The target was a DUF2141 domain-containing protein from Bacteroidota.

Target sequence: MQTVLTYLALLLTTWFLGAQNSVAVTITGFDSNNGNVKIGLYNSEDSFLKSPFKAATKPVVGEKVQITFTNIPEGVYAISVFHDEDADHIFDMYLGLLPAEDYGTSNNAFNPFGPPQWKNAVFEVGTGDVVQQEIRIR

Starting nanobody, numbered sequentially along the chain: QVQLVESGGGLVQPGGSLRLSCAASGFSFKSSDMTWVRQAPGKGPEWIAEIFTLGDVRRTDSTKGRFTISRDNAKNTLYLQMTSLKPEDTALYYCAKLDYFTNRPEYRGPGTQVTVSS

Structure prediction before any mutation:
Amino acid sequence: MQTVLTYLALLLTTWFLGAQNSVAVTITGFDSNNGNVKIGLYNSEDSFLKSPFKAATKPVVGEKVQITFTNIPEGVYAISVFHDEDADHIFDMYLGLLPAEDYGTSNNAFNPFGPPQWKNAVFEVGTGDVVQQEIRIR
Amino acid sequence: QVQLVESGGGLVQPGGSLRLSCAASGFSFKSSDMTWVRQAPGKGPEWIAEIFTLGDVRRTDSTKGRFTISRDNAKNTLYLQMTSLKPEDTALYYCAKLDYFTNRPEYRGPGTQVTVSS
Repeated sequence: MQTVLTYLALLLTTWFLGAQNSVAVTITGFDSNNGNVKIGLYNSEDSFLKSPFKAATKPVVGEKVQITFTNIPEGVYAISVFHDEDADHIFDMYLGLLPAEDYGTSNNAFNPFGPPQWKNAVFEVGTGDVVQQEIRIR
Repeated sequence: QVQLVESGGGLVQPGGSLRLSCAASGFSFKSSDMTWVRQAPGKGPEWIAEIFTLGDVRRTDSTKGRFTISRDNAKNTLYLQMTSLKPEDTALYYCAKLDYFTNRPEYRGPGTQVTVSS
């Protein structure tokens, strides 16, 4: 009897292993309410700051912006955010990738000497996770 | 490969309405900002509207609110609802995918012709 209940419990837990996960992002530190914030979710070092796995754009209204990426597979990720303040949505690129200011990353991994580094911005998404990232634009 | 295919243009009388569609494939439509642009004969391109990934919009003042951009991320389709059409709205209308970093059109469709005349 107890062995059968143990196997049934294991079977039930395997049914949940396919669940999709989420990454909830809260962004603060805007200098102004002009323009938009762009949020990129990256799933590899090679793509970091080059080609986001998922992306979103939101107008800046108030002092914080919140978004949630849903249906996120298990894995390792990093986030970048930019405040695009001008009307034509063109960024000035720091070292060809990011602005020198008005950006943030996951883990608040600011790099005063260049672009953010993947190794400092990474975080894990596990099964059943709703990962929270609070990012301050600097 | 990225494809954008516009449809829904045609000949319409002044005061009429049209709904343009832009079918997208070959990229993550729901993660892309999208735009409508028109070009009248002998004129440069004119930006009409853009829509962000989560549905927020910007529109040119020149159309006086007669045109509404929208998107259906489940169908990978962009729309432009045009009402109260005028002869000066006669142009080739095309959709474009905006580049994430530069916000410039990086892919466009061939366009659909809108002709407003009696």

All structures and outcomes described here were computed, and none was measured in an experiment.

## Design 1: Y100P

The predicted effect of Y100P on affinity was detrimental. The edit replaced an aromatic residue in the binder's CDR3 with proline, which restricts the backbone and lacks an amide hydrogen. Neither this design nor the starting nanobody could be placed reliably on the target, so no contact explained the difference. The starting sequence remained the current lead.

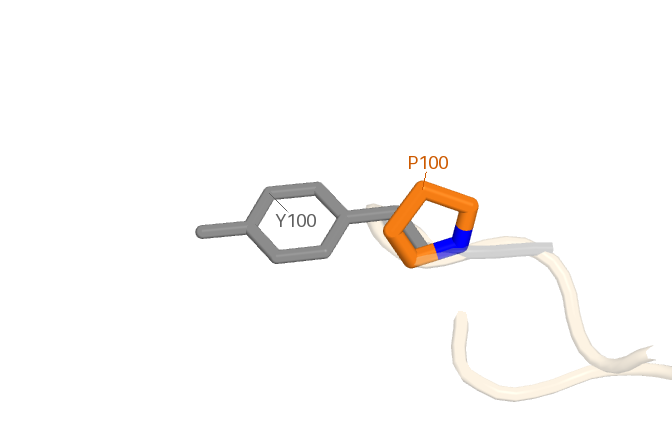
Close-up of Y100P with the old binder laid onto the new pose, the old side chain in gray and the new in orange; target residues, blue in the close-ups, are here too distant to be drawn. Here and below, any dashes link polar atoms that lie close in one sampled model; the text goes by what most predictions agree on, which may be fewer bonds.

## Design 2: T53H

The model indicated that T53H weakened the interface with the target. A small hydroxyl-bearing side chain in CDR2 gave way to a larger imidazole ring. The binding geometry was uncertain both before and after the edit, leaving the loss without a structural explanation, and the binder kept T53.

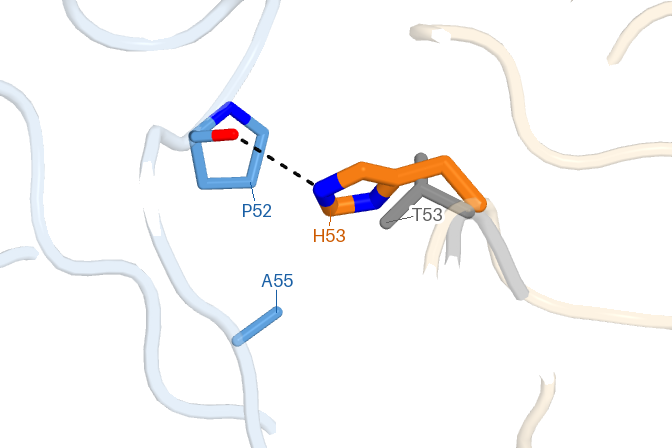
Close-up of T53H, with the old binder laid onto the new pose and target residues P52 and A55 drawn.

## Design 3: Y100F

In predicted binding, Y100F made the binder far superior to the current lead. Removing the hydroxyl from this CDR3 ring turned an uncertain placement into a well-defined complex. F100 lay against target residues K38, I39, P52, A55 and F82, and its backbone formed a hydrogen bond to K38.

These neighbours offered a mostly nonpolar surface, counting the hydrocarbon stem of the lysine. Phenylalanine probably suited it because the ring could be buried without the cost of stripping water from a hydroxyl or finding room for one. Proline, by the same reasoning, would have lacked the ring area to cover it. The Y100F design became the current lead.

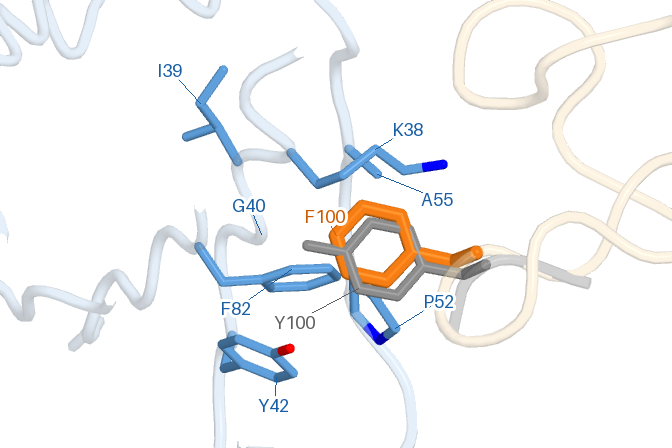
Close-up of Y100F among target residues K38, I39, G40, Y42, P52, A55 and F82.

## Design 4: N103L

Once N103L was introduced, the binder was predicted to be a looser partner for the target. In the current lead, N103 of CDR3 formed hydrogen bonds to target K38 and D84. Leucine rested against both, and against target F91, but its side chain could form no such bonds.

Elsewhere, binder F100 gained contact with target G40 but lost its backbone hydrogen bond to K38. Binder L54 parted from target I67, and the salt bridge between binder D56 and target K58 disappeared. A hydrocarbon side chain appeared to be a poor match for the charged groups around position 103, and the edit was dropped.

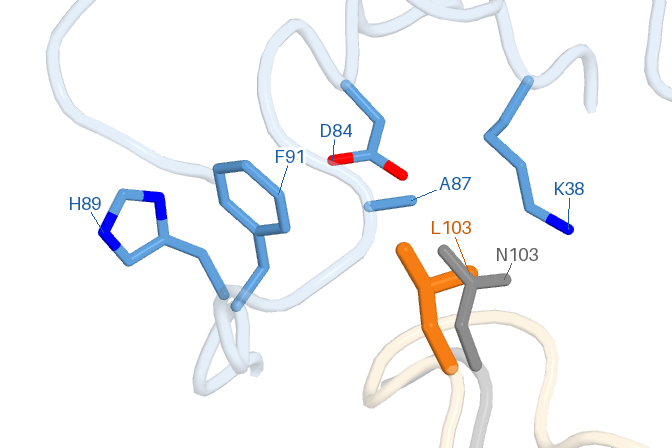
Close-up of N103L with target residues K38, D84, A87, H89 and F91.

## Design 5: S31D

The sequence containing S31D was modelled as binding the target more tightly. In CDR1, S31 had touched target A55 and formed a hydrogen bond to its backbone. Aspartate preserved that bond while lying against target K54. A negative charge near this lysine was plausibly favorable, although no salt bridge was seen in this design. S31D joined Y100F in the current lead.

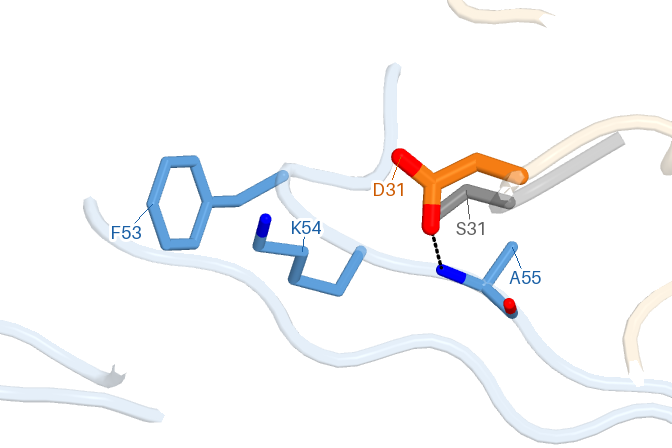
Close-up of S31D beside target residues F53, K54 and A55.

## Design 6: L54D+R58I

With L54D+R58I, the binder was expected to bind far less tightly. Both edits lay in CDR2, where L54 had rested against target A56, K58 and I67, and R58 had only grazed target N36 and A87. After the edits, the binder had no dependable placement.

Putting a carboxylate on the largely nonpolar patch occupied by leucine was a plausible cause, but the effect could not be separated from that of losing the arginine. Neither edit was kept.

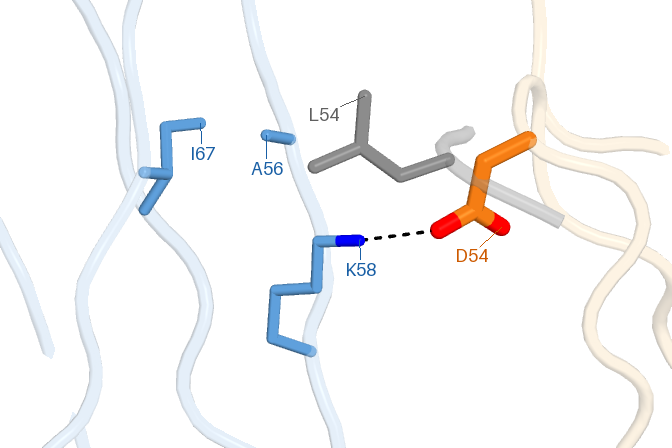
Close-up of L54D with target residues A56, K58 and I67.

## Design 7: D56Y

The computed effect of D56Y on affinity was unfavorable. D56, in CDR2, had formed a salt bridge with target K58 and touched target P59. Tyrosine lay against both but could not pair with the lysine's charge. Binder F52 also lost contact with target P59, and binder L54 with target I67, while binder R58 gained a hydrogen bond to the backbone of target A87. The bulky ring may have unsettled the neighbouring CDR2 residues, and the current lead retained D56.

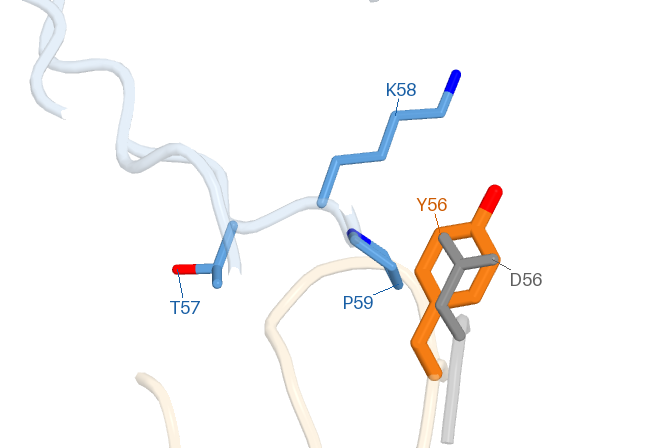
Close-up of D56Y beside target residues T57, K58 and P59.

## Design 8: F52Y

According to the model, F52Y strengthened the interface with the target. The CDR2 ring kept its contacts with target N36, T57 and P59, and the added hydroxyl formed a hydrogen bond to N36.

This reversed the preference seen at binder position 100. A tyrosine hydroxyl tends to help where it can reach a polar partner without displacing the ring, as it apparently did here. The edit was carried forward, making Y100F+S31D+F52Y the current lead.

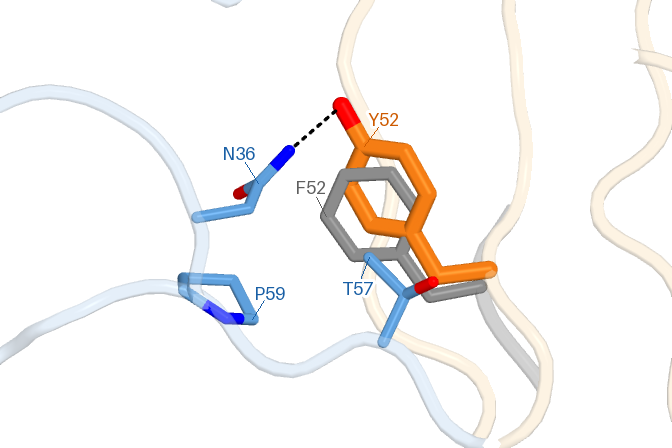
Close-up of F52Y with target residues N36, T57 and P59.

## Design 9: N103R

In terms of predicted binding, N103R left the binder on par with the current lead. In that background, N103 made only marginal contact with target K38, D84 and H89. Arginine formed a salt bridge with D84 and hydrogen bonds to H89 and the backbone of target D86. Binder W47 also reached target F91, and binder R58 bonded to the backbone of target A87.

The added contacts brought no net benefit, perhaps because they were offset by the cost of immobilizing a long, positive side chain near target K38. The edit was not adopted.

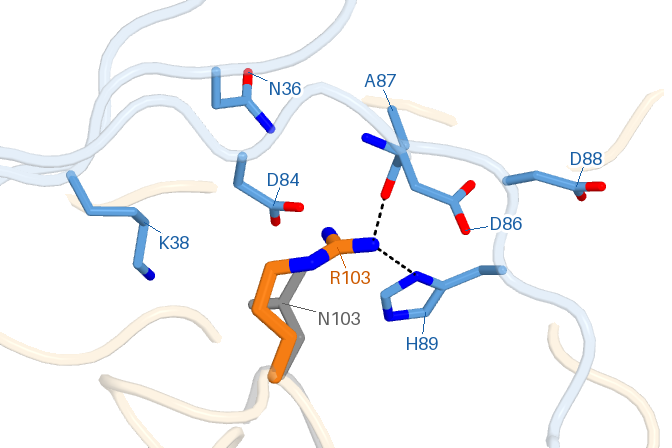
Close-up of N103R among target residues including K38, D84, D86 and H89.

## Design 10: E50T

With E50T built in, the binder was predicted to be an essentially unchanged partner. E50, in CDR2, had only brushed target A87, and the shorter threonine made no consistent contact with the target. Binder Y52 lost its contact with target P59 at no evident cost. The glutamate therefore seemed to contribute little to the interface, and the current lead stayed as it was.

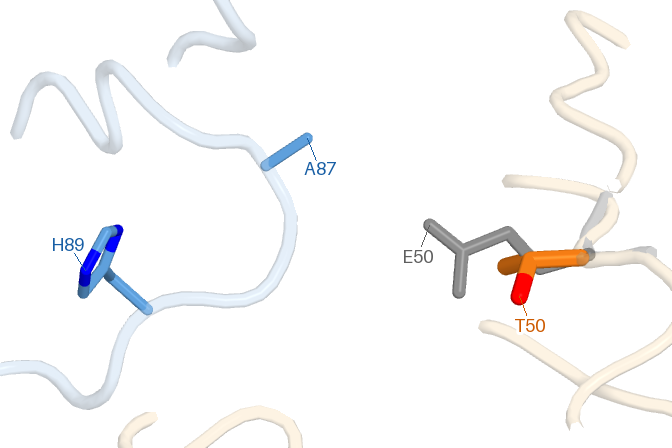
Close-up of E50T with target residues A87 and H89.

## Design 11: D56S

The sequence containing D56S bound the target with about the same computed tightness. Serine stayed against target P59 but gave up the salt bridge to target K58. Binder L54 gained contact with that lysine, binder R58 formed a hydrogen bond to the backbone of target A87, and binder Y52 lost contact with P59.

Since both D56S and D56Y removed the salt bridge, its loss alone was unlikely to explain the poorer result with tyrosine. Bulk seemed the more probable liability there. Serine offered no advantage and was not carried forward.

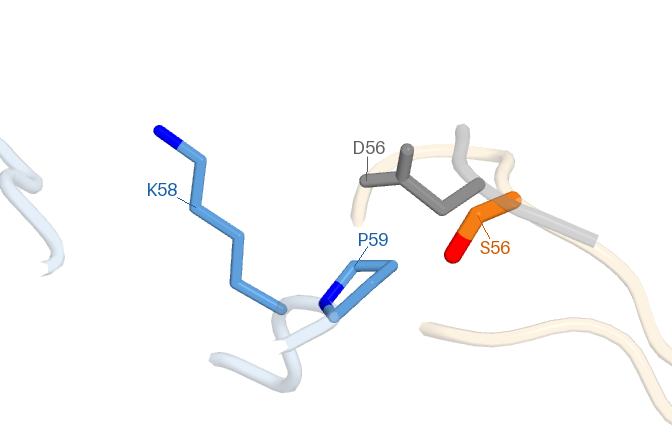
Close-up of D56S beside target residues K58 and P59.

## Design 12: F101I

With F101I, binding was expected to be much weaker. F101, in CDR3, had spread across target L49, K50, P52 and F82, whereas isoleucine only skimmed target Y42, L49, F82 and Y94. CDR2 was affected too: binder D56 lost its salt bridge to target K58, and binder Y52 and R58 lost contact with target P59 and A87, respectively.

Hydrophobicity alone was apparently insufficient at this position. The smaller, branched side chain probably lacked the reach and flat face of the ring, and F101 was retained.

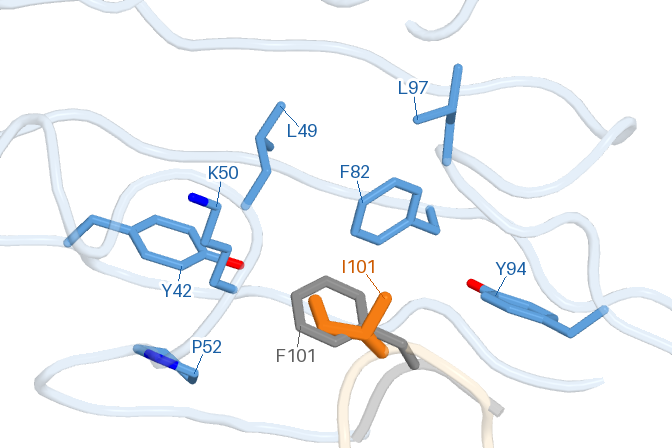
Close-up of F101I among target residues including Y42, L49, K50, P52, F82 and Y94.

## Design 13: P105T

No appreciable effect on affinity was expected from P105T. Neither proline nor threonine at this CDR3 position engaged the target consistently, and the only contact lost was between binder R58 and target A87. The loop did not appear to depend on the rigidity of proline here. With nothing gained, the current lead kept P105.

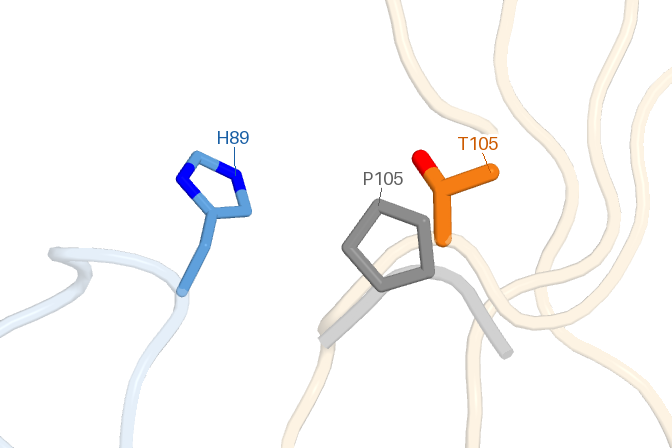
Close-up of P105T with target residue H89.

## Design 14: T53I

The model indicated that T53I greatly weakened the interface. T53 had sat against target A56 and formed a hydrogen bond to the backbone of target T57. Isoleucine made neither interaction and touched target A55 instead. In CDR1, D31 lost its contact with target K54 and its hydrogen bond to the A55 backbone, and D33 separated from target T57. A new contact between binder F101 and target Y42 did not compensate.

Both side chains branch at the beta carbon, so the missing hydroxyl and the extra bulk were the likely causes. A small polar residue may have allowed CDR1 and CDR2 to approach this target strand together. The edit was discarded.

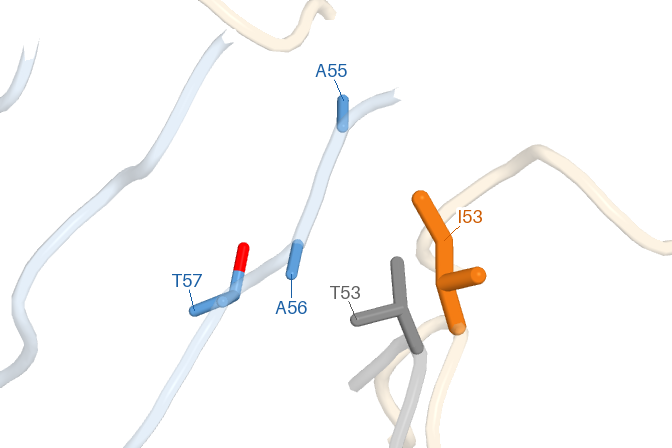
Close-up of T53I beside target residues A55, A56 and T57.

## Design 15: F100R

In modelled binding, F100R made the binder far inferior to the current lead. Phenylalanine had nestled among target K38, I39, P52, A55 and F82, but with arginine the complex could no longer be modelled reliably. Burying a positive charge on a nonpolar surface, next to a lysine, would presumably have been costly. Together with the tyrosine and proline variants, this suggested a narrow preference for a nonpolar aromatic ring, and F100 stayed.

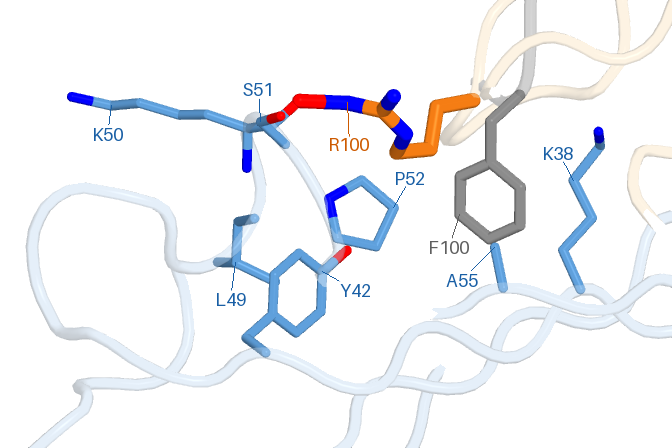
Close-up of F100R among target residues including K38, Y42, P52 and A55.

## Design 16: K30E+N103D

When K30E+N103D was introduced, the binder became a tighter predicted partner. K30, in CDR1, had placed a positive charge near target K54, and glutamate replaced that repulsion with a salt bridge. The adjacent binder residue D31 now paired with K54 as well. In CDR3, the loosely engaged N103 became an aspartate that formed a salt bridge with target K38, despite lying near the like charge of target D84.

Both edits thus set an acidic group opposite a target lysine. Better charge complementarity was the likely reason for the gain, though neither edit was tested alone and neither could take the credit. Both entered the current lead.

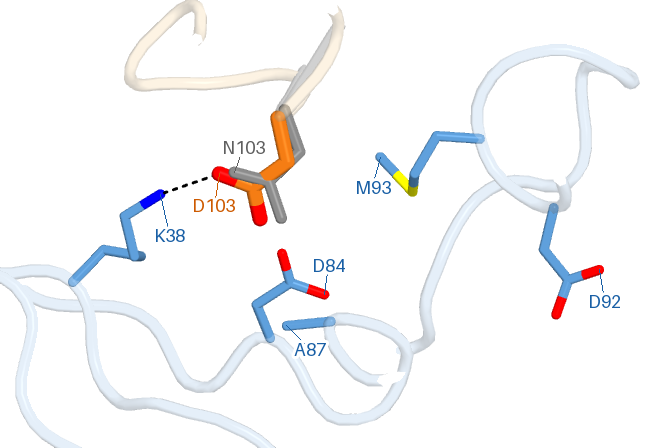
Close-up of N103D with target residues K38, D84, A87, D92 and M93.

## Design 17: T53E+R58K

The sequence containing T53E+R58K was predicted to bind far more loosely. Glutamate kept threonine's contact with target A56 and a hydrogen bond to the backbone of target T57, and also touched target A55. Lysine conserved the charge of R58 but lost the salt bridge that arginine made with target D88 in the current lead, and scarcely reached target H89.

Binder L54 gained contact with target K58, but binder D31 lost its hydrogen bond to the A55 backbone, and binder D33 and W47 lost contact with target T57 and I90, respectively. The CDR1 losses resembled those of T53I and were consistent with crowding at position 53, although R58K may also have contributed. Both edits were rejected.

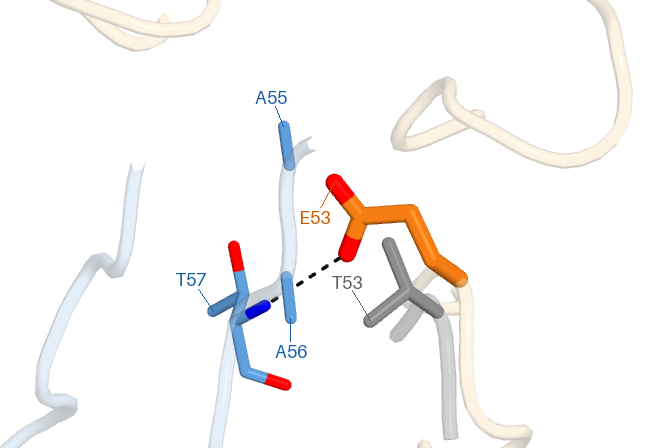
Close-up of T53E beside target residues A55, A56 and T57.

## Design 18: R58E+R104W

With R58E+R104W, the binder was expected to bind much less tightly. Reversing the charge at CDR2 position 58 removed the salt bridge to target D88 and left only glancing contact with target A87 and H89. In CDR3, R104 had lain against target M93, whereas tryptophan found no lasting partner. The binder's framework residue W47 shifted from target I90 to H89. The loss of either arginine, or of both, could have been responsible, and the current lead was unchanged.

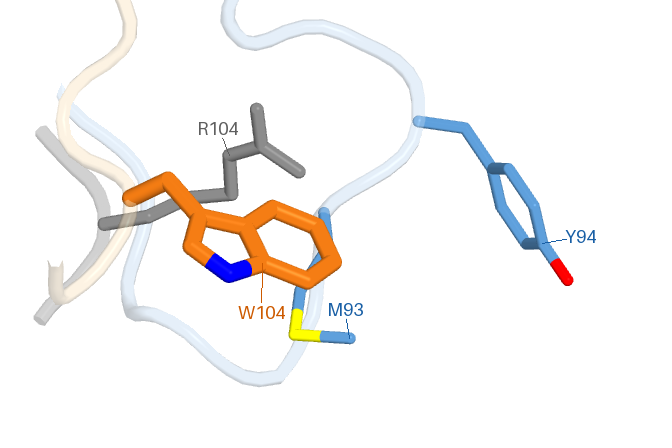
Close-up of R104W with target residues M93 and Y94.

## The resulting design and the target's preferences

The best design overall was design 16, which carried K30E+S31D+F52Y+Y100F+N103D. It had a confidently modelled interface and far better predicted binding than the starting nanobody.

Final sequence: QVQLVESGGGLVQPGGSLRLSCAASGFSFEDSDMTWVRQAPGKGPEWIAEIYTLGDVRRTDSTKGRFTISRDNAKNTLYLQMTSLKPEDTALYYCAKLDFFTDRPEYRGPGTQVTVSS

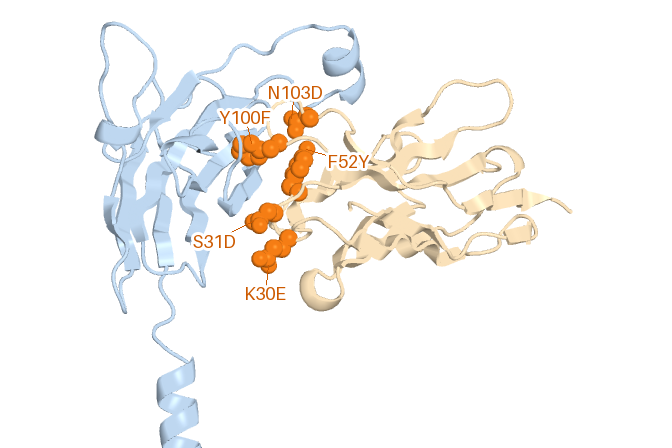
The whole final complex, with the target in pale blue, the binder in pale orange and the side chains that differ from the start as orange spheres.

The predictions favored a binder anchored by phenylalanines at CDR3 positions 100 and 101, covering the nonpolar surface around target P52 and F82. In CDR2, they favored the small, hydrogen-bonding T53 against the target backbone at T57, and a tyrosine at position 52 whose hydroxyl reached target N36. Around this core they favored acidic residues facing target lysines, with E30 and D31 opposite K54, and D103 and the unvaried D33 opposite K38. Binder L54, R58 and R104, which met target I67, D88 and M93, also seemed worth keeping, although the evidence for them, as for E30 and D103, came only from paired edits.

The binder tolerated threonine at positions 50 and 105, serine at 56 and arginine at 103, without benefit. The predictions argued against tyrosine, proline or arginine at position 100, isoleucine in place of the ring at 101, larger side chains at 53, a bulky ring at 56, and a nonpolar leucine at 103.